# Redesigning a minibinder for a cupin domain

The target is a cupin type-2 domain-containing protein from Actinomycetes.

Target sequence: MAGHDPLTLASTLAPFDFQTLAPFNDSAFCFFYGDKLPASDWELHPDTDELLLILRGKVTVEILTDTDSHRIPLTAGQFVIVPKGHWHRHLDVDHVVELFYTPGTTIESTAEDPRTA

Starting binder: MKERLERVLRAVERVVERAERGELSDDERNALAKEALERLPKSDDPVISKFWAHARPYAREPFGTLEELEDVHASLAKLVARQ

The two are predicted to dock like this:
């Protein structure tokens, strides 16, 4: 067993890299390294909350409620919990190293507003 | 899952190879890459689903450079190898 260092790992990688770091309960801690990325597709996890922790760079996480959009800018050291049942996406990704824990089922959408699809 | 990912990987790889040989305009490269990436299968694997969410948008916002497509291809190859 060893400690994990996703920042050192990312320094050895080309951008656009997605990896499992370690198993954790019924899922895993994972990371990705992105340079400048377009807005992601929408995701929703019906049964589980999701952790998004920013280790380097910046991103805005957009989380929808039934009626509103909440855009949460994050930089290194900050995290957000995406509550189950809420559509969310990444915006304004800029040189990000992100640890993510996304257990369970993922539903995705390419729609402009996934709540109407 | 692995077989479906492999089919997408080969399709993306063919686009990269043709673009590297100078056989495709930027628009042609991006249209072919879009068609390939739209076939990525749904998955509950968190790494695959996150890759999916960030790769498919390139179909709507075209790759600005061949290098960006090459990065996506290399990442997909790593995902397939881990299956």
């Amino acid at each position: 067993m060893a400690g994990h260092d996703p920042l050192t790992l990312a320094s050895t990688l080309a951008p656009f890299d997605f990896q499992t770091l370690a198993p954790f309960n019924d899922s895993a801690f994972c990371f990705f390294y992105g340079d400048k990325l377009p807005a992601s597709d929408w995701e929703l996890h019906p049964d589980t909350d999701e952790l998004l922790l920013i280790l380097r760079g910046k991103v805005t996480v957009e989380i929808l409620t039934d009626t509103d959009s909440h855009r949460i800018p994050l930089t290194a050291g900050q995290f957000v919990i995406v509550p189950k049942g809420h559509w969310h996406r990444h915006l304004d990704v800029d040189h990000v190293v992100e640890l993510f824990y996304t257990p369970g089922t993922t539903i995705e959408s390419t729609a402009e507003d996934p709540r109407t699809a | 899952m692995k077989e479906r990912l492999e089919r997408v990987l080969r399709a993306v790889e063919r686009v990269v190879e043709r673009a590297e040989r100078g056989e495709l305009s930027d628009d042609e490269r991006n249209a072919l890459a879009k068609e390939a990436l739209e076939r990525l299968p749904k998955s509950d694997d968190p790494v695959i689903s996150k890759f999916w969410a960030h790769a498919r948008p390139y179909a709507r916002e075209p790759f600005g450079t061949l290098e960006e497509l090459e990065d996506v291809h290399a990442s997909l190859a790593k995902l397939v190898a881990r299956q």

All structures and outcomes here come from computed predictions, not from measurements of affinity.

## K50->N and R56->H

With these substitutions, the modelled complex seemed far more loosely bound. Binder K50 had rested against target F18 and F100 and formed salt bridges to target E43 and E50, while binder R56 had paired with target D41 and E108. The mutant could not be placed reliably, perhaps because it gave up charge pairing and nonpolar contact together.

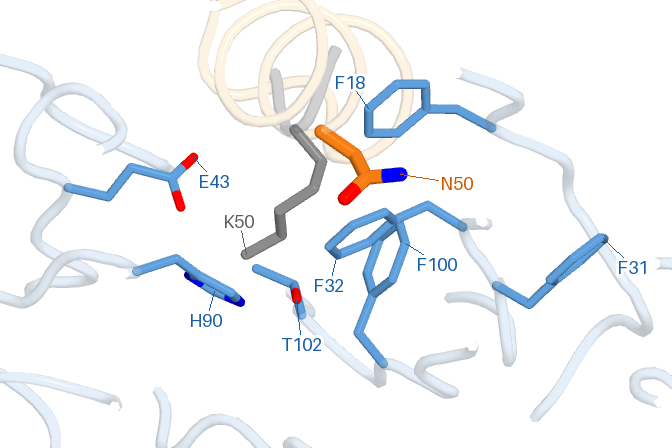
K50->N overlaid on the earlier pose near target F18, E43 and F100, with the old side chain gray, the new one orange and target residues blue. Throughout, dashed lines are the polar contacts of just the one model drawn; the text goes by what most predictions agree on, which may be fewer bonds.

## S49->A and W52->R

Given this pair, the model expected improved binding. Binder A49 kept serine's contact with target T106. Binder R52 stayed against target E108 but replaced tryptophan's hydrogen bond with a salt bridge, plausibly a better match for an acidic side chain. Both substitutions were carried forward.

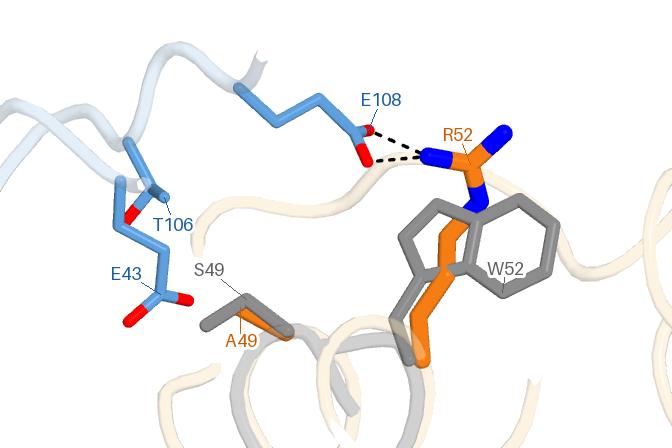
S49->A and W52->R with target E43, T106 and E108.

## R14->D, V47->A and E70->Q

This trio was likely an improvement in predicted binding, and it became the best design so far. Binder V47 had touched target F18, Q19, T20 and C30, whereas alanine reached only Q19. Binder positions 14 and 70 had no lasting target contact before or after, so the contacts offered no clear explanation.

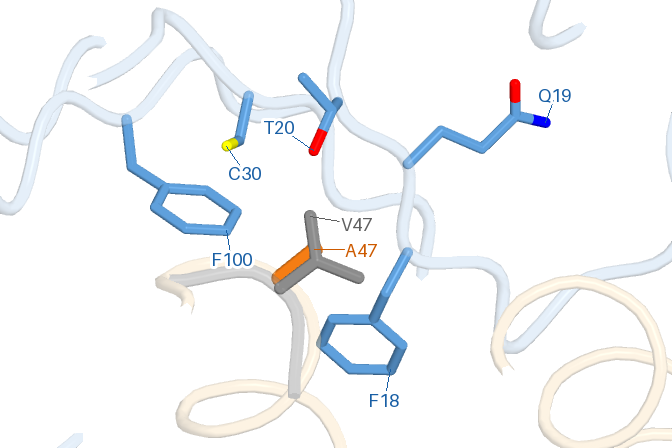
V47->A with target F18, Q19, T20 and C30.

## K42->A and S75->A

The predicted binding outlook was negative. Binder K42, in a loop, had only grazed target E108, and alanine lost that touch. In helix 4, A75 still met target F16 as serine had. Serine's hydroxyl may have mattered, since it hydrogen-bonded to the target backbone in the starting design.

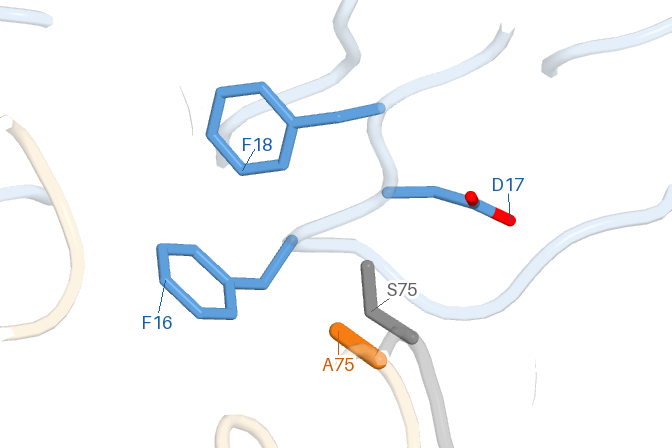
S75->A with target F16, D17 and F18.

## R29->W and E61->A

The modelled complex seemed looser with these substitutions. Binder position 29 stayed off the interface, and position 61 brushed target P38 as either residue. Nearby, binder R60 and P62 lost contacts along the target's K36–P38 stretch, though the cause was unclear.

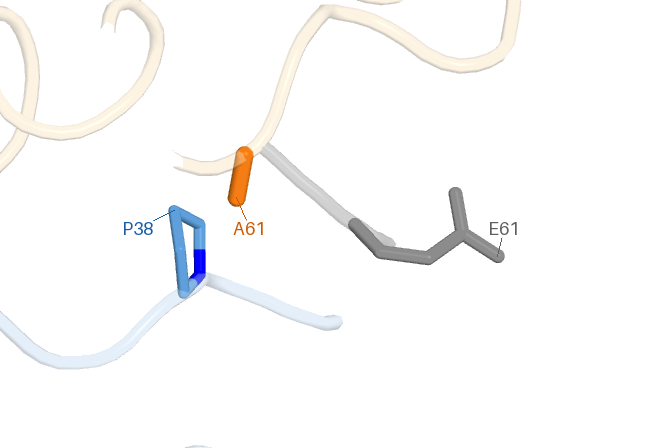
E61->A near target P38, with the old binder overlaid on the new pose.

## K42->A and I48->V

Here the model expected diminished binding. The binder again lost K42's faint contact with target E108, while neither residue at position 48 engaged the target. K42->A had now appeared in two weaker mutants, hinting that the lysine was useful.

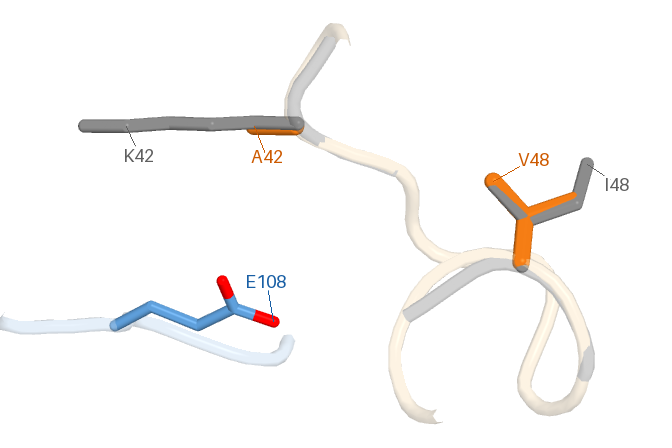
K42->A and I48->V with target E108.

## K34->R and T65->N

This pair was a predicted setback. Neither binder position, one in helix 2 and one in a loop, held a target contact before or after. Contacts shifted elsewhere without clearly accounting for the decline.

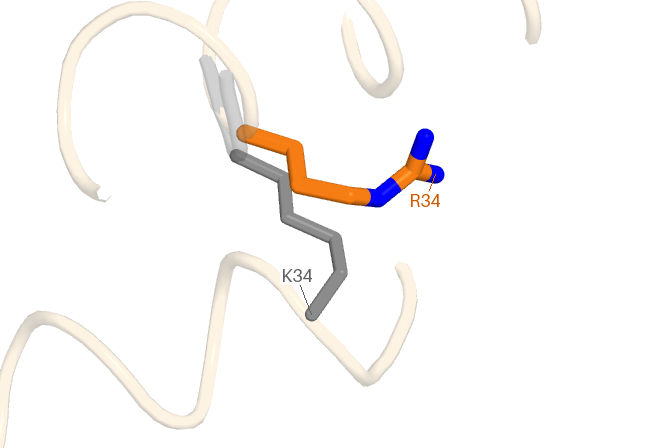
K34->R, with no target residue close enough to draw.

## A47->I, K50->R and F63->Y

The computed outlook for binding was unfavorable. Binder I47 regained target F18 and C30, and R50 kept lysine's salt bridges while adding hydrogen bonds to target H90 and T102. However, binder F63 had lain against target F16, L37 and P38, and tyrosine retained only P38. That lost hydrophobic contact, or crowding from the larger residues, may have outweighed the gains.

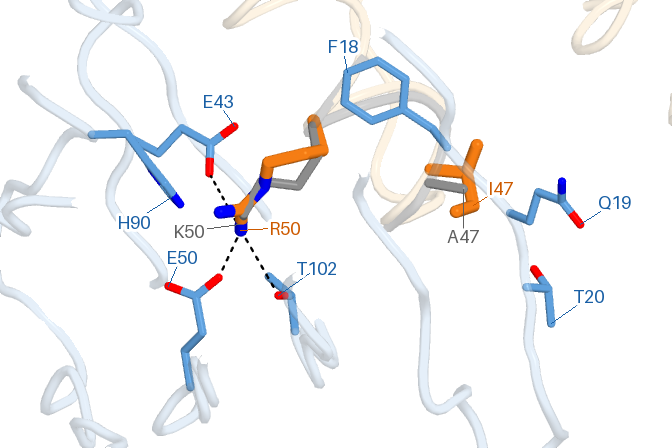
K50->R and A47->I with target F18, Q19, E43, E50, H90 and T102.

## P46->Y, A53->H and P62->V

With this trio, the predicted complex seemed much more loosely bound. Binder Y46 left proline's spot on target C30 and hydrogen-bonded to the backbone of target T102 and G104. Binder H53 added hydrogen bonds to target S40 and E43, while V62 kept P38 but lost target K36 and L37. Binder D44 also let go of target T105 and T106, suggesting that the bulkier side chains displaced the start of helix 3.

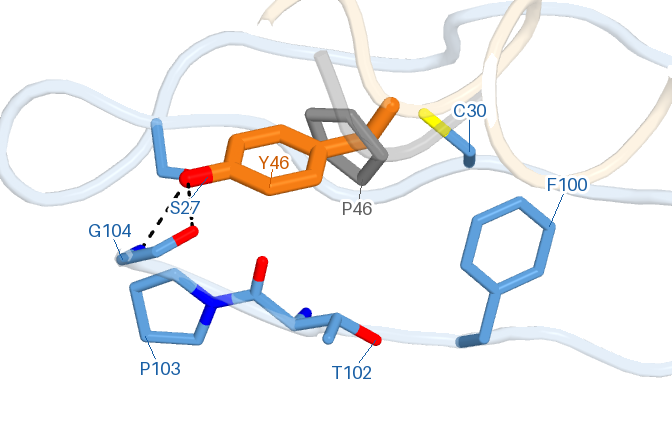
P46->Y with target S27, C30, T102, P103 and G104.

## E61->A and S75->A

Given these two alanines, the model expected greatly diminished binding. Binder position 61 lost its light touch on target P38, while A75 stayed against target F16. Elsewhere, binder D44 lost its hydrogen bond to target T106. Each substitution had already appeared in a weaker mutant, so either could have contributed.

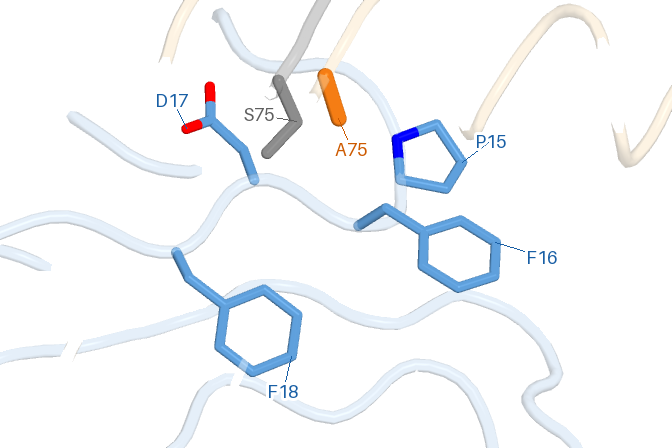
S75->A with target P15, F16, D17 and F18.

## S75->A and V80->A

This pair was likely a large setback for predicted binding. Binder A75 still touched target F16, and position 80 stayed clear of the target. Every mutant carrying S75->A had fared worse, which argued for serine, although trimming V80 might also have disturbed the binder's own packing.

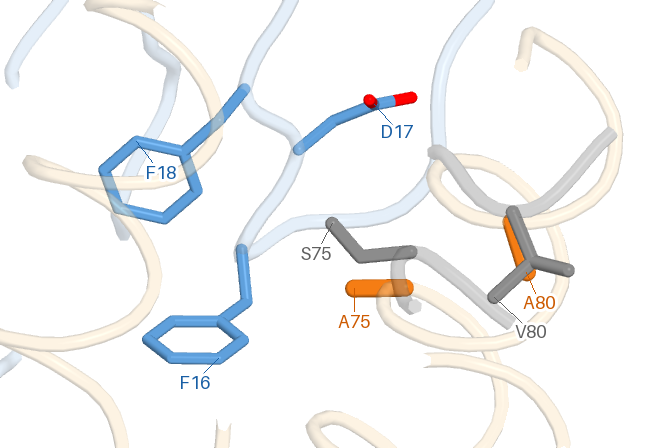
S75->A and V80->A with target F16, D17 and F18.

## I48->V and P62->G

The predicted binding outlook was positive, and this mutant became the best design so far. Binder position 48 remained off the interface, and G62 gave up proline's contacts with target K36, L37 and P38. Meanwhile, binder Y58 gained target F16 and L37. A more flexible loop may have let that aromatic ring settle in, though glycine was never tested alone.

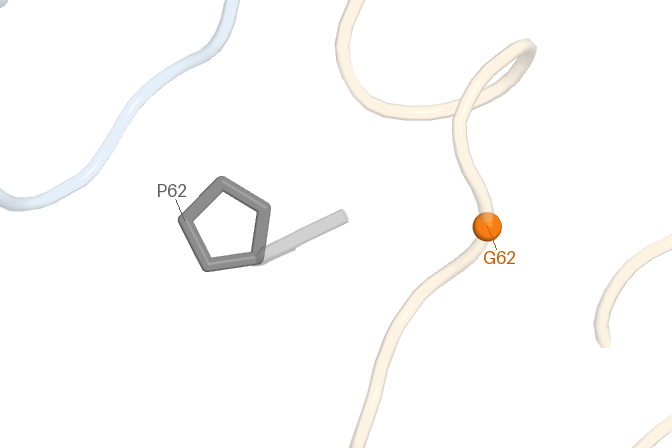
P62->G, with the old binder overlaid on the new pose and no target residue close enough to draw.

## K50->L, R52->K and R56->L

The modelled complex seemed about as tightly bound with these substitutions, which were not kept. Binder L50 lost the salt bridges to target E43 and E50 but added target F32 and H90 to its contacts with F18 and F100. Hydrophobic packing may have compensated for charge, as the earlier asparagine could not. Binder K52 preserved the salt bridge to target E108, and R56, by now only skimming the target, had little to lose.

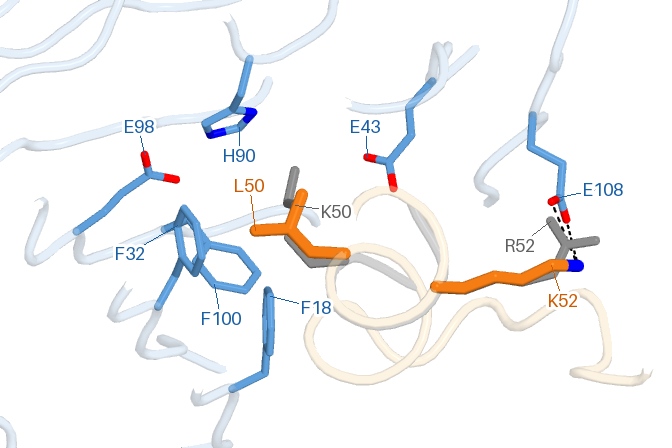
K50->L and R52->K with target F18, F32, E43, H90, F100 and E108.

## A49->S and D71->Y

The model expected essentially unaltered binding from this pair. Binder S49 traded contact with target T106 for a hydrogen bond to target E43, and Y71 reached target P15 as well as A14. Neither was adopted. Serine's return without apparent cost hinted that W52->R had driven the earlier gain.

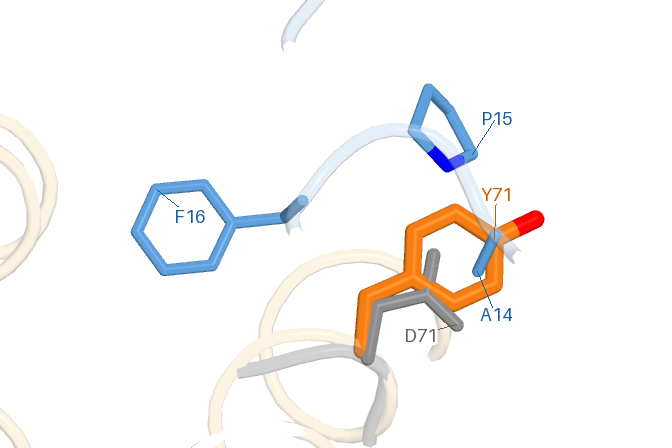
D71->Y with target A14, P15 and F16.

## A49->G and F51->M

In the predictions, this pair was likely a wash, and it was set aside. Binder G49 lost target T106 and only brushed target E43 and E108. Binder M51 kept phenylalanine's contacts with target F16 and F18, suggesting that a long, flexible hydrophobic chain could stand in for the ring.

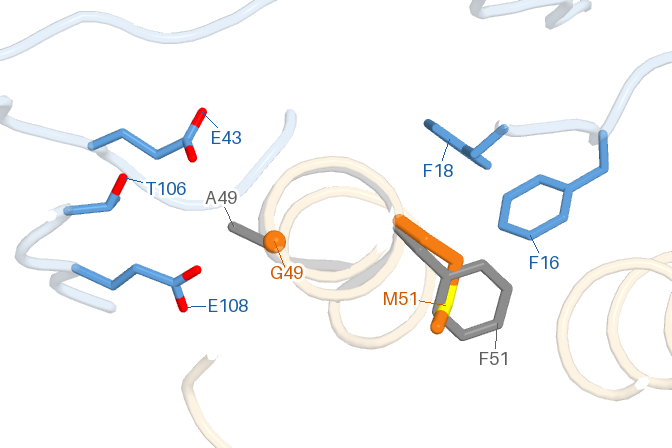
F51->M and A49->G with target F16, F18, E43, T106 and E108.

## R52->Y, A55->M and K78->Y

The computed binding outlook was strongly negative. Binder Y52 still touched target E108 but lost the salt bridge, and Y78 exchanged lysine's salt bridge to target D17 for a hydrogen bond to target Q19. Binder M55 spread from target F16 onto F18 and L37, while binder F51 and H54 lost F16. Lost charge pairing and crowding were both plausible causes.

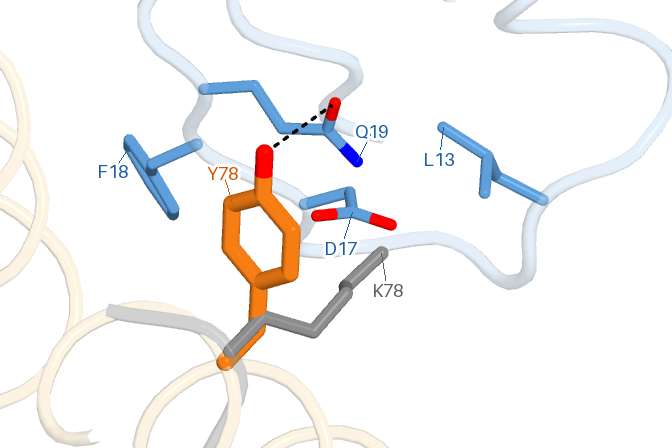
K78->Y with target L13, D17, F18 and Q19.

## P46->Q and F51->V

With these substitutions, the predicted complex seemed more loosely bound. Binder Q46 kept target C30 and T102 and added hydrogen bonds, including one to target S27, but binder D44 lost its bond to target T106, as it had alongside Y46. Binder V51 held target F18 but not F16, probably because valine lacks the reach of phenylalanine or methionine.

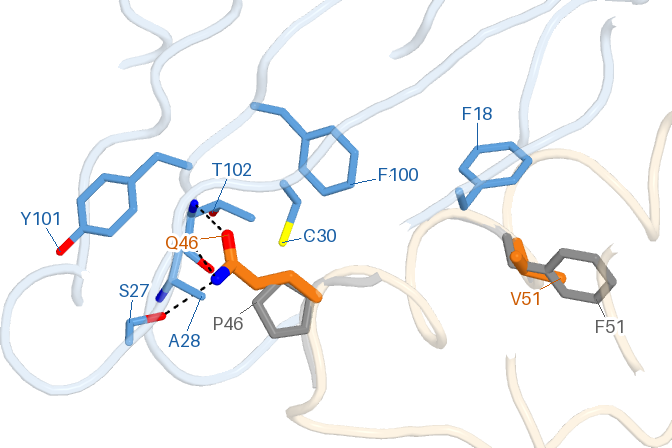
P46->Q and F51->V with target F18, S27, A28, C30 and T102.

## D44->H, Y58->W and R82->H

Given this trio, the model expected little change in binding, and the best design so far stood. Binder W58 covered target F16, L37 and P38 just as tyrosine had. Binder H44 lost the hydrogen bond to the backbone of target T106, and H82 lost arginine's bond to target T20. Those bonds may have been dispensable, or the larger ring may have offset their loss.

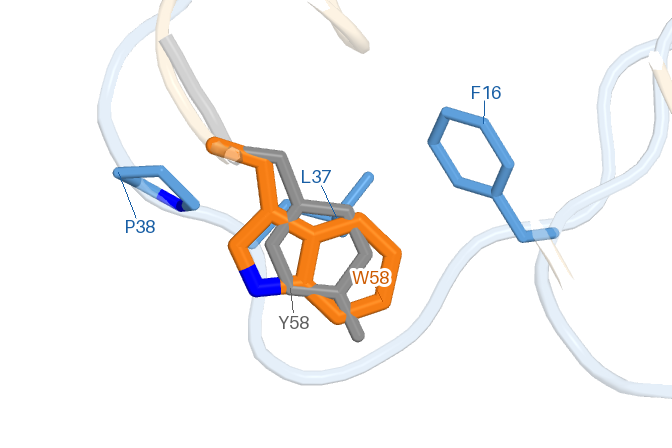
Y58->W with target F16, L37 and P38.

## The best design and what the target wants

The overall best design carried R14->D, V47->A, I48->V, S49->A, W52->R, P62->G and E70->Q. It had a confidently modelled interface and was predicted to bind far better than the start.

Final binder: MKERLERVLRAVEDVVERAERGELSDDERNALAKEALERLPKSDDPAVAKFRAHARPYAREGFGTLEELQDVHASLAKLVARQ

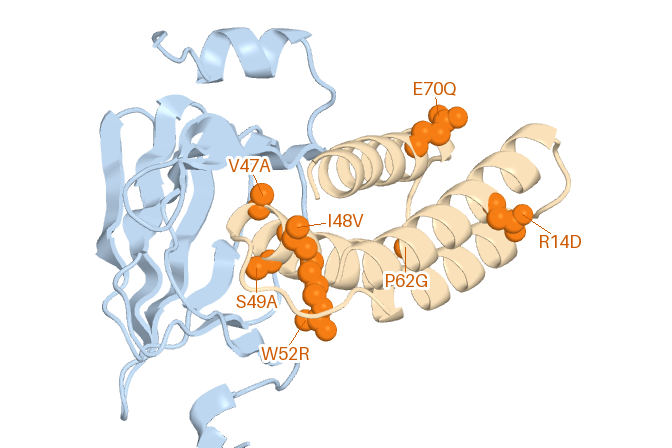
The final complex, with the target pale blue, the binder pale orange and side chains that differ from the start as orange spheres.

Because substitutions came in groups, preferences at single positions are inferences. The predictions favor covering target F16 and F18 from binder helices 3 and 4. That meant phenylalanine or methionine at binder position 51, the unchanged H54 beside it, and a large aromatic at 58 spanning target F16, L37 and P38.

Around that patch, they favor positive binder residues facing target acids: arginine or lysine at 52 for E108, and K78 for D17. Binder position 50 suited lysine, which combines charge with nonpolar contact, though leucine was tolerated.

Elsewhere in the binder, the predictions favor keeping P46 and S75, small residues at 47, 49, 53 and 55, and glycine at 62. They caution against asparagine at 50, valine at 51, aromatics at 52, and alanine at 42, 61 or 75. Adding bulk to gain hydrogen bonds repeatedly failed to improve predicted binding.